# A nanobody on the helices of a bacterial carrier domain

The starting design was a 119-residue nanobody set against the helical face of a bacterial carrier domain-containing protein.

Target: MTSTEHEKTQRDEQARAAISELLARIAPGNDLDAIPPDADLRTELDLDSMDFLGFVVGLDDKVGVAVPEEDYPKLTTMRGAVEYVASHLPGPR

Starting nanobody: QVQLVESGGGLVQAGGSLRLSCAASGSIGSVYVMGWYRQAPGKQRELVATITSSGITLYADSVKGRFTISRDNAKNTVYLQMNSLKPEDTAVYYCRHEVLTEEEAITYWGQGTQVTVSS

Computed backbone of the complex, before any changes:
């Protein structure tokens, strides 16, 4: 279905934009597009535990995606974070 | 600007308890992470406990079951209840506040409070 593919692409784009905006605030001066999709964001961006929690709470504030602690490992890469956020975004308004 | 004032440190015998407070004032924000770090002489500063604006907590493995972090939103104050203290807990304890604004993440540190646990 063209509509279903359009919705997935739109959610992926929204997810990536939100993640990139938050990470740019938390770790300024980094080229996020240069980070390999499966590389550990914490290592690549020199994030300590509080920075990562800031990212998690920021996602809830920015796009309404609350992440339980057991799911944190899924958000340690760009690919994982985009997939997680895109699949948990609230519907369009 | 955020100002952080730690209190509650001191000298205590092993097995004892202390309660640290960190009062935040100024532009503290609605999306933030607060926590406690500690630094013993000759060692790197290490995370002890964190609490987010949404109430999520995390603890270092070395303090789980002994330390409890909590927050009083009305007073903008974070507490660290430290029970079953050991000489290894001796350090300067620092409060850290990281606020996410619409444009950036800003980190503030307190001046530190000394905790000394005698054997």
């Amino acid at each position: 279905m063209t509509s279903t593919e359009h919705e997935k692409t739109q959610r992926d784009e929204q997810a990536r934009a939100a993640i990139s905006e938050l990470l740019a605030r938390i770790a300024p001066g980094n080229d996020l597009d240069a980070i390999p999709p499966d590389a550990d964001l914490r290592t690549e961006l020199d994030l300590d535990s509080m920075d990562f929690l800031g990212f998690v709470v920021g996602l809830d504030d920015k796009v309404g995606v609350a992440v339980p602690e057991e799911d944190y490992p899924k958000l340690t890469t760009m690919r994982g974070a985009v997939e997680y956020v895109a699949s948990h975004l609230p519907g369009p308004r | 600007q955020v100002q952080l004032v730690e209190s509650g440190g001191g000298l205590v015998q092993a097995g004892g308890s202390l309660r640290l407070s960190c009062a935040a004032s100024g532009s503290i924000g609605s999306v933030y992470v607060m926590g406690w770090y500690r630094q013993a002489p000759g060692k790197q500063r290490e995370l002890v406990a964190t609490i987010t604006s949404s109430g999520i907590t995390l603890y270092a493995d070395s303090v789980k079951g002994r330390f409890t972090i909590s927050r009083d939103n009305a007073k903008n104050t974070v507490y660290l209840q430290m029970n079953s203290l050991k000489p290894e807990d001796t350090a300067v304890y620092y409060c850290r506040h990281e606020v996410l604004t619409e444009e950036e993440a800003i980190t503030y540190w307190g001046q530190g409070t000394q905790v000394t646990v005698s054997s």

Residues are numbered sequentially along each chain, without an antibody numbering scheme. All structures and outcomes here were computed from models of the interface, and none was measured.

The nanobody's CDR1 and CDR2 loops covered a hydrophobic strip formed by the target's Met50, Leu53 and Val57. In CDR3, Arg96 made salt bridges to the target's Asp48 and Asp51, while the backbone farther along the loop hydrogen-bonded to the target's Arg25.

## The CDR3 rim and the hydrophobic strip

E104W replaced a CDR3 glutamate that only grazed the target's Arg25. The mutation appeared detrimental to predicted binding, and the starting design stayed ahead. The tryptophan reached the target's Pro28, but that may have been a poor trade for a negative charge near an arginine.

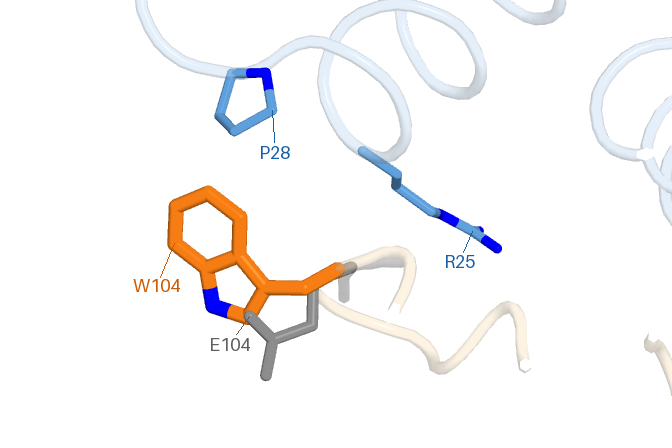
E104W near the target's Arg25 and Pro28, with the old side chain in gray, the new one in orange and target residues in blue. Here and below, any dashes link polar atoms that lie close in one sampled model; the text follows the consensus of the predictions, so the two can differ.

T52W enlarged a CDR2 threonine that rested against the target's Leu53 and Val57. Next to the starting design, this mutant was predicted to bind far worse. It could not be placed reliably on the target, probably because an indole ring needs much more room than this helix surface leaves.

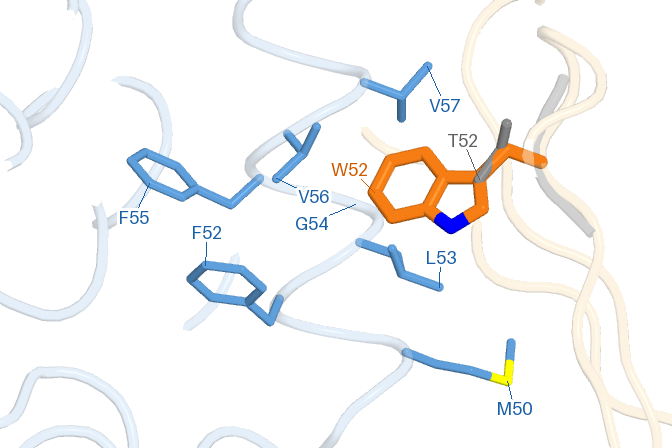
T52W laid onto the earlier design's pose, beside target residues including Leu53, Gly54 and Val57.

G35Y put a tyrosine in CDR1, where glycine had made only faint contact with the target's Met50. The modelled complex showed severely impaired binding. No trustworthy arrangement of the two proteins emerged, which suggests that the ring did not fit.

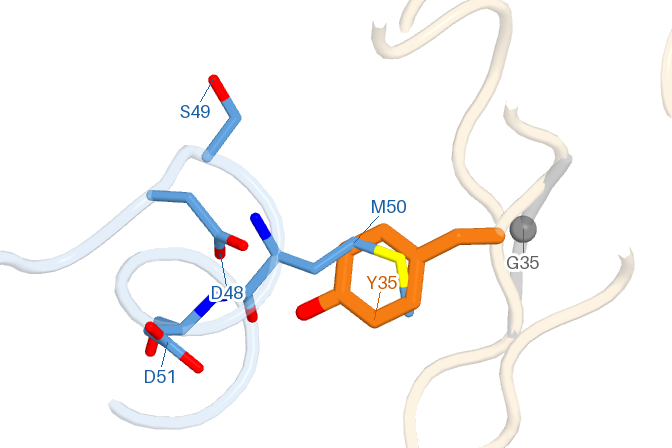
G35Y laid onto the earlier design's pose, beside the target's Asp48, Ser49, Met50 and Asp51.

G35A added a methyl group to the same glycine beside the target's Met50. It was expected to raise affinity greatly, and this mutant became the best design so far. Ala35 nestled against Met50, apparently filling a small gap. The surroundings shifted too: the binder's Tyr37 lost its hydrogen bond to Asp48, Thr50 drew away from Met50, and Leu100 traded Gly54 for Arg25 on the target.

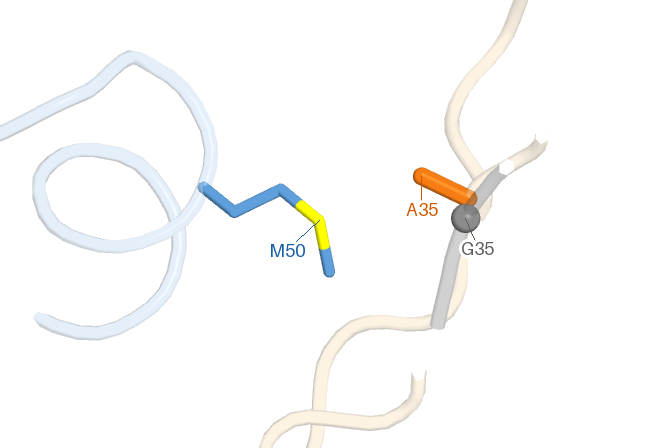
G35A next to the target's Met50.

L58M changed a CDR2 leucine lying against the target's Leu53 and Glu69. It appeared inconsequential for predicted binding, so leucine was kept. Methionine touched the same residues, as might be expected of a similarly sized hydrophobic side chain.

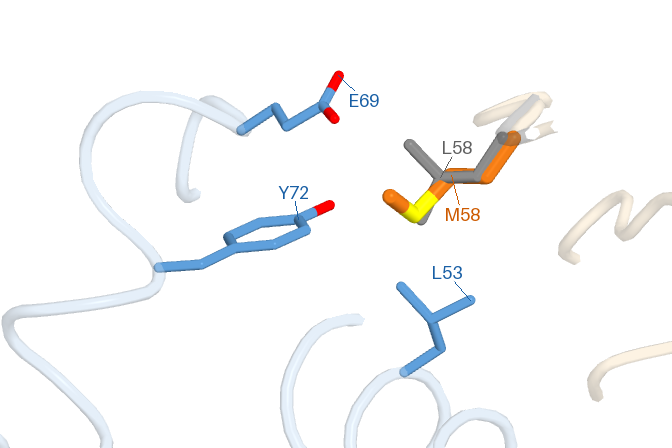
L58M with the target's Leu53, Glu69 and Tyr72.

## CDR3, CDR1 and the target's aspartates

E98F replaced a CDR3 glutamate that sat close to the target's Asp48 and Asp51, both negative like itself. The mutant was predicted to bind better than the best design so far and took its place, carrying G35A along. Phe98 lay against the target's Met50, Asp51 and Gly54. The mutation probably both relieved repulsion and covered the flat patch that a glycine leaves on a helix.

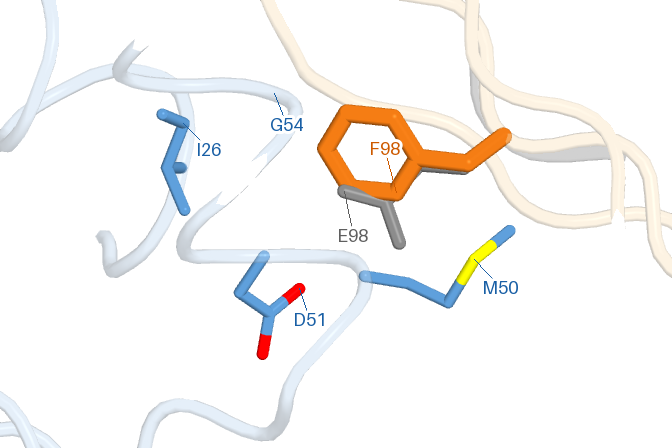
E98F with the target's Ile26, Met50, Asp51 and Gly54.

Y32D put a negative charge in CDR1, in place of a tyrosine that brushed the target's Val57. Predicted binding was sharply impaired. The aspartate found no lasting partner, so direct contacts do not explain the size of the drop. Its charge may have been unwelcome near this acidic face, or may have unsettled the loop.

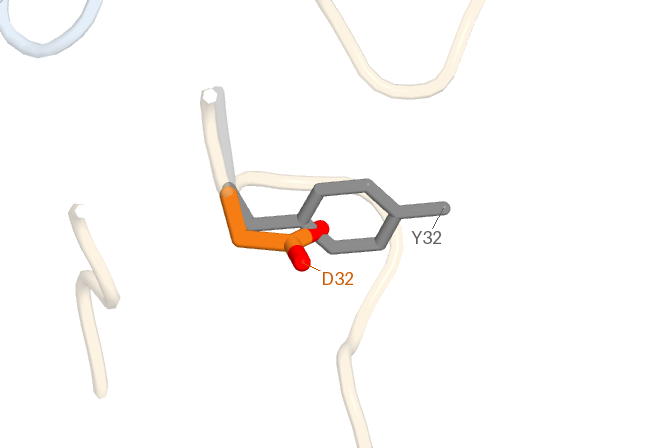
Y32D, with no target residue close enough to be drawn.

F98A removed the binder's new ring from the target's Met50, Asp51 and Gly54. This was expected to lower affinity substantially. Alanine scarcely reached Met50, and although the binder's Arg96 regained its salt bridge to Asp51 and Thr52 returned to Leu53, neither made up for the loss. The ring itself seemed to matter, beyond the removal of glutamate's charge.

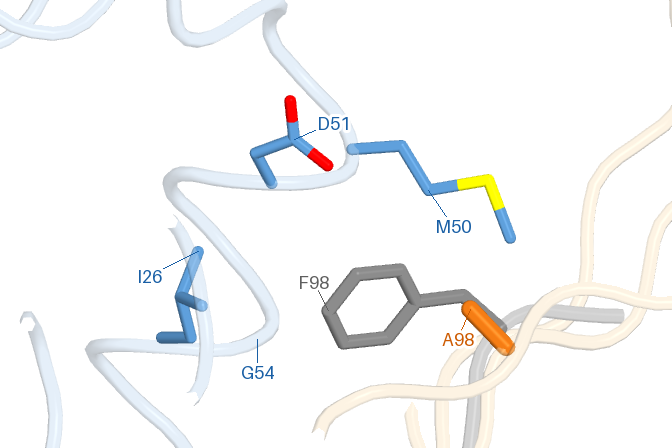
F98A with the target's Ile26, Met50, Asp51 and Gly54.

A105G trimmed a CDR3 alanine that touched the target's Ile26 and shared a backbone hydrogen bond with Arg25. In the model it appeared detrimental to binding. The hydrogen bond survived, but the Ile26 contact went, and the binder's Phe98 slipped off Met50 and Asp51. Glycine may have loosened the loop that held the ring in place.

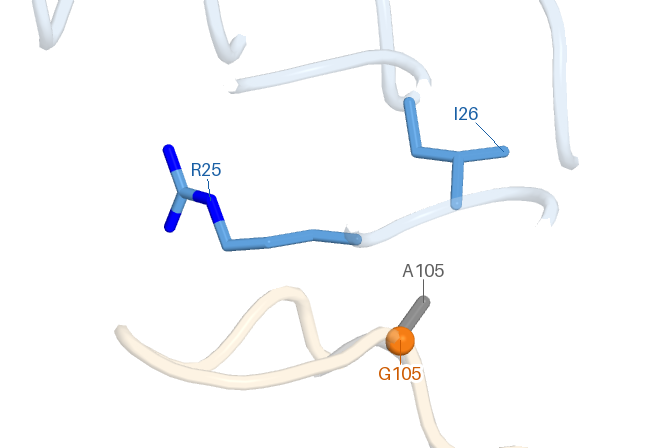
A105G beside the target's Arg25 and Ile26.

F98S put a small polar side chain where the binder's ring covered the target's Met50, Asp51 and Gly54. Compared with the best design so far, the mutant was predicted to bind worse. As with alanine, only a slight touch on Met50 remained, and the binder's Arg96 paired with Asp51 again. Serine too was probably too short to cover the patch, though the contacts do not explain why it cost less.

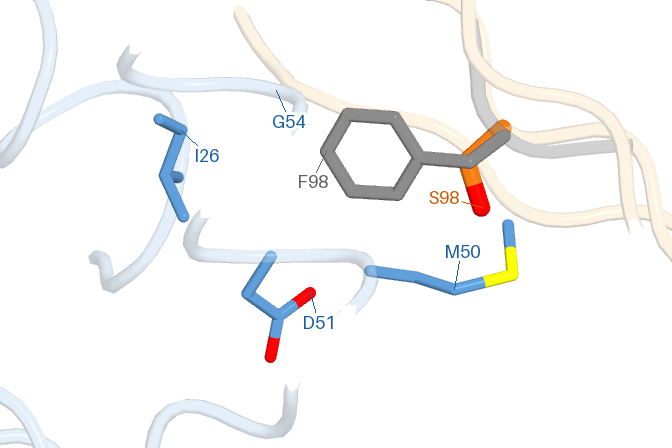
F98S with the target's Ile26, Met50, Asp51 and Gly54.

## CDR1 and CDR2 along the strip

V33L lengthened a CDR1 valine seated on the target's Met50 and Leu53. Following the mutation, the modelled complex showed greatly impaired binding. Leucine touched the same residues and the binder's Arg96 recovered its bridge to Asp51, but Phe98 lost Met50. The extra bulk probably disturbed an already snug fit.

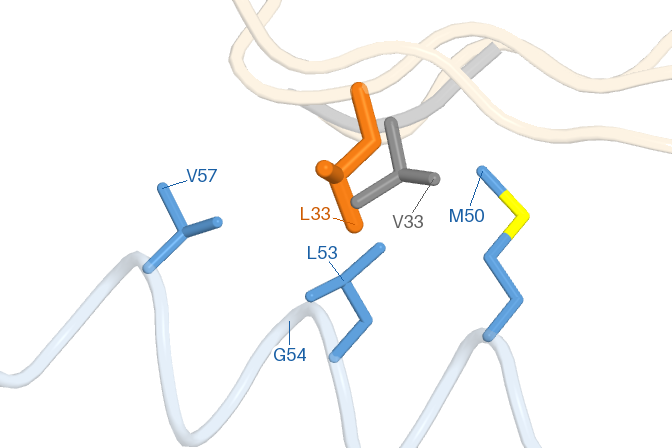
V33L with the target's Met50, Leu53, Gly54 and Val57.

I56H changed a CDR2 isoleucine that just skimmed the target's Tyr72. It was expected to leave affinity about intact and was not carried forward. Histidine made no persistent contact, suggesting that this edge of the interface contributed little.

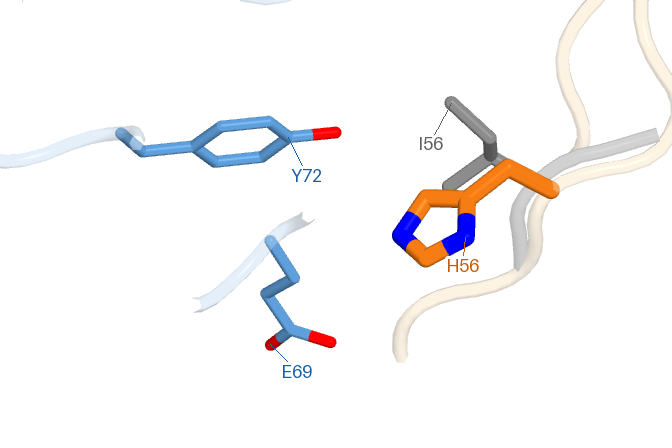
I56H near the target's Glu69 and Tyr72.

Y32N swapped the CDR1 tyrosine that brushed the target's Val57 for a neutral amide. It appeared to make little difference to predicted binding, and tyrosine stayed. Like aspartate, asparagine had no consistent contact with the target. Since the two are nearly the same shape, the earlier penalty probably came from the charge rather than from losing the ring.

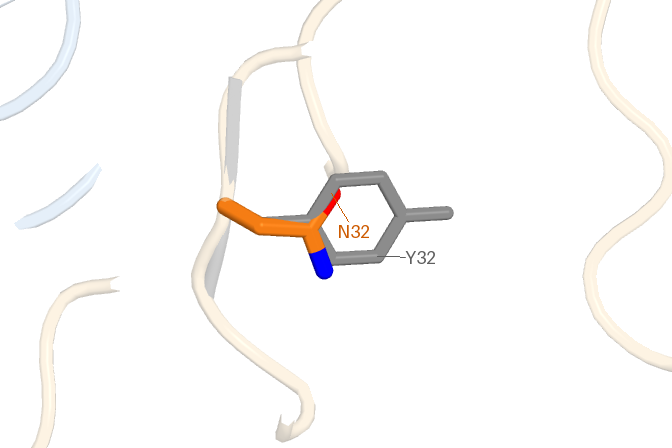
Y32N, with no target residue near enough to be shown.

## CDR3 side chains and the surroundings of Met50

L100D replaced a CDR3 leucine that leaned on the target's Arg25 and Ile26. This mutant was predicted to bind far worse than the best design so far. The aspartate formed a salt bridge with the target's Lys62 but also came close to Asp61. The binder's Ala105 lost its backbone hydrogen bond to Arg25, while Phe98 picked up Ile26. The new ion pair apparently could not offset the repulsion and the lost hold on Arg25.

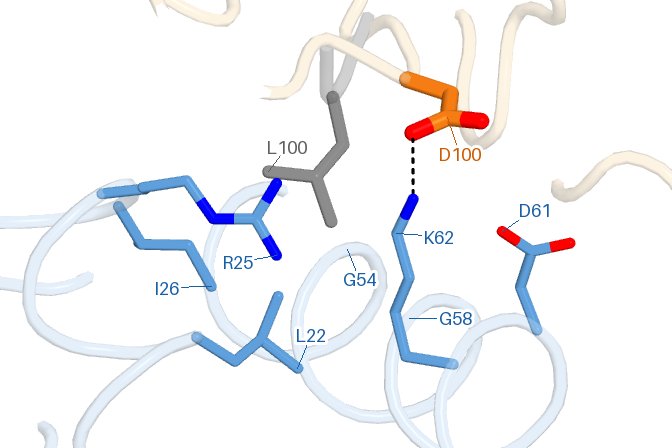
L100D among target residues including Arg25, Ile26, Asp61 and Lys62.

R96A shortened the CDR3 arginine that bridged to the target's Asp48 and lay against Met50. The computed complex showed impaired binding. Alanine still touched Met50, so the missing salt bridge was the likely cause.

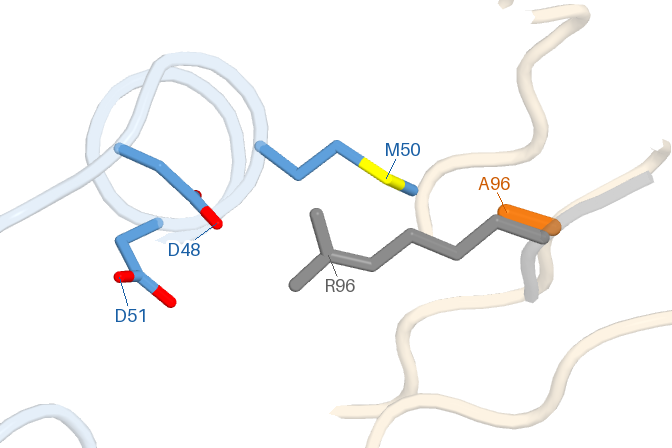
R96A with the target's Asp48, Met50 and Asp51.

A35H put a ring in place of the CDR1 methyl group tucked against the target's Met50. It was expected to lower affinity steeply. Histidine still contacted Met50, but the binder's Tyr37 lost that residue and Thr50 lost Leu53. As with tyrosine here, the side chain seemed too big for the space.

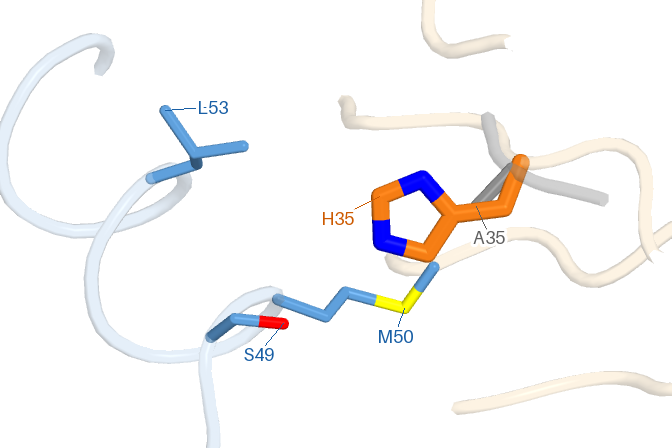
A35H with the target's Ser49, Met50 and Leu53.

V33Y introduced an aromatic ring at the CDR1 valine touching the target's Met50 and Leu53. The mutation appeared highly detrimental to predicted binding. The model gave no dependable placement for this mutant. Together with the leucine result, this suggests little room for anything larger than valine.

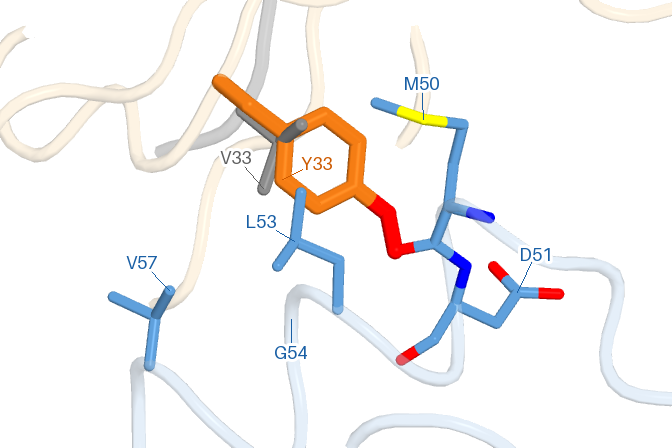
V33Y with the target's Met50, Asp51, Leu53, Gly54 and Val57.

F98Y added a hydroxyl to the CDR3 ring lying on the target's Met50, Asp51 and Gly54. The mutant was predicted to bind better than the best design so far and replaced it. Tyrosine kept the ring's contacts and added a hydrogen bond to Asp51, which probably accounts for the gain, even though the binder's Ala105 no longer touched Ile26.

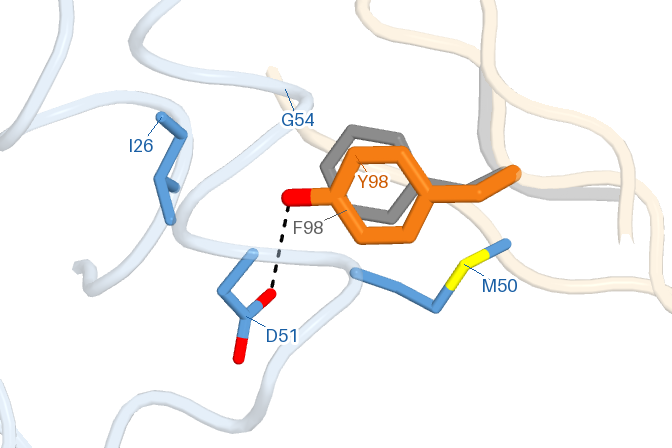
F98Y with the target's Ile26, Met50, Asp51 and Gly54.

## What this target wants

The best design overall differed from the start by G35A and E98Y, the latter reached by way of phenylalanine. It was predicted to bind far better than the starting design, and its interface was modelled with confidence.

Final nanobody: QVQLVESGGGLVQAGGSLRLSCAASGSIGSVYVMAWYRQAPGKQRELVATITSSGITLYADSVKGRFTISRDNAKNTVYLQMNSLKPEDTAVYYCRHYVLTEEEAITYWGQGTQVTVSS

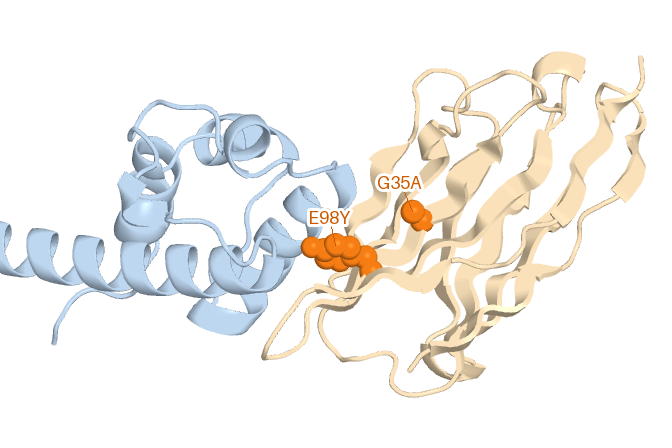
The whole final complex, with the target in pale blue, the binder in pale orange and the side chains that differ from the start as orange spheres.

The predictions favor a close fit of small side chains over the target's Met50, Leu53 and Val57: valine at binder position 33, alanine at 35 and threonine at 52. Every larger residue tried at these positions was heavily penalized.

The room for a ring is at binder position 98, where tyrosine can cover the target's Met50 and Gly54 while hydrogen-bonding to Asp51. Nearby, the models favor keeping Arg96 to pair with the target's Asp48. They also favor Leu100 and Ala105, which help hold CDR3 against the target's Arg25 through side-chain contact and a backbone hydrogen bond, respectively.

Binder positions 56 and 58 tolerated the substitutions tried, as did 32 when the replacement was neutral. The predictions argue against negative charge at 32, 98 or 100, small side chains at 98, glycine at 105 and tryptophan at 104.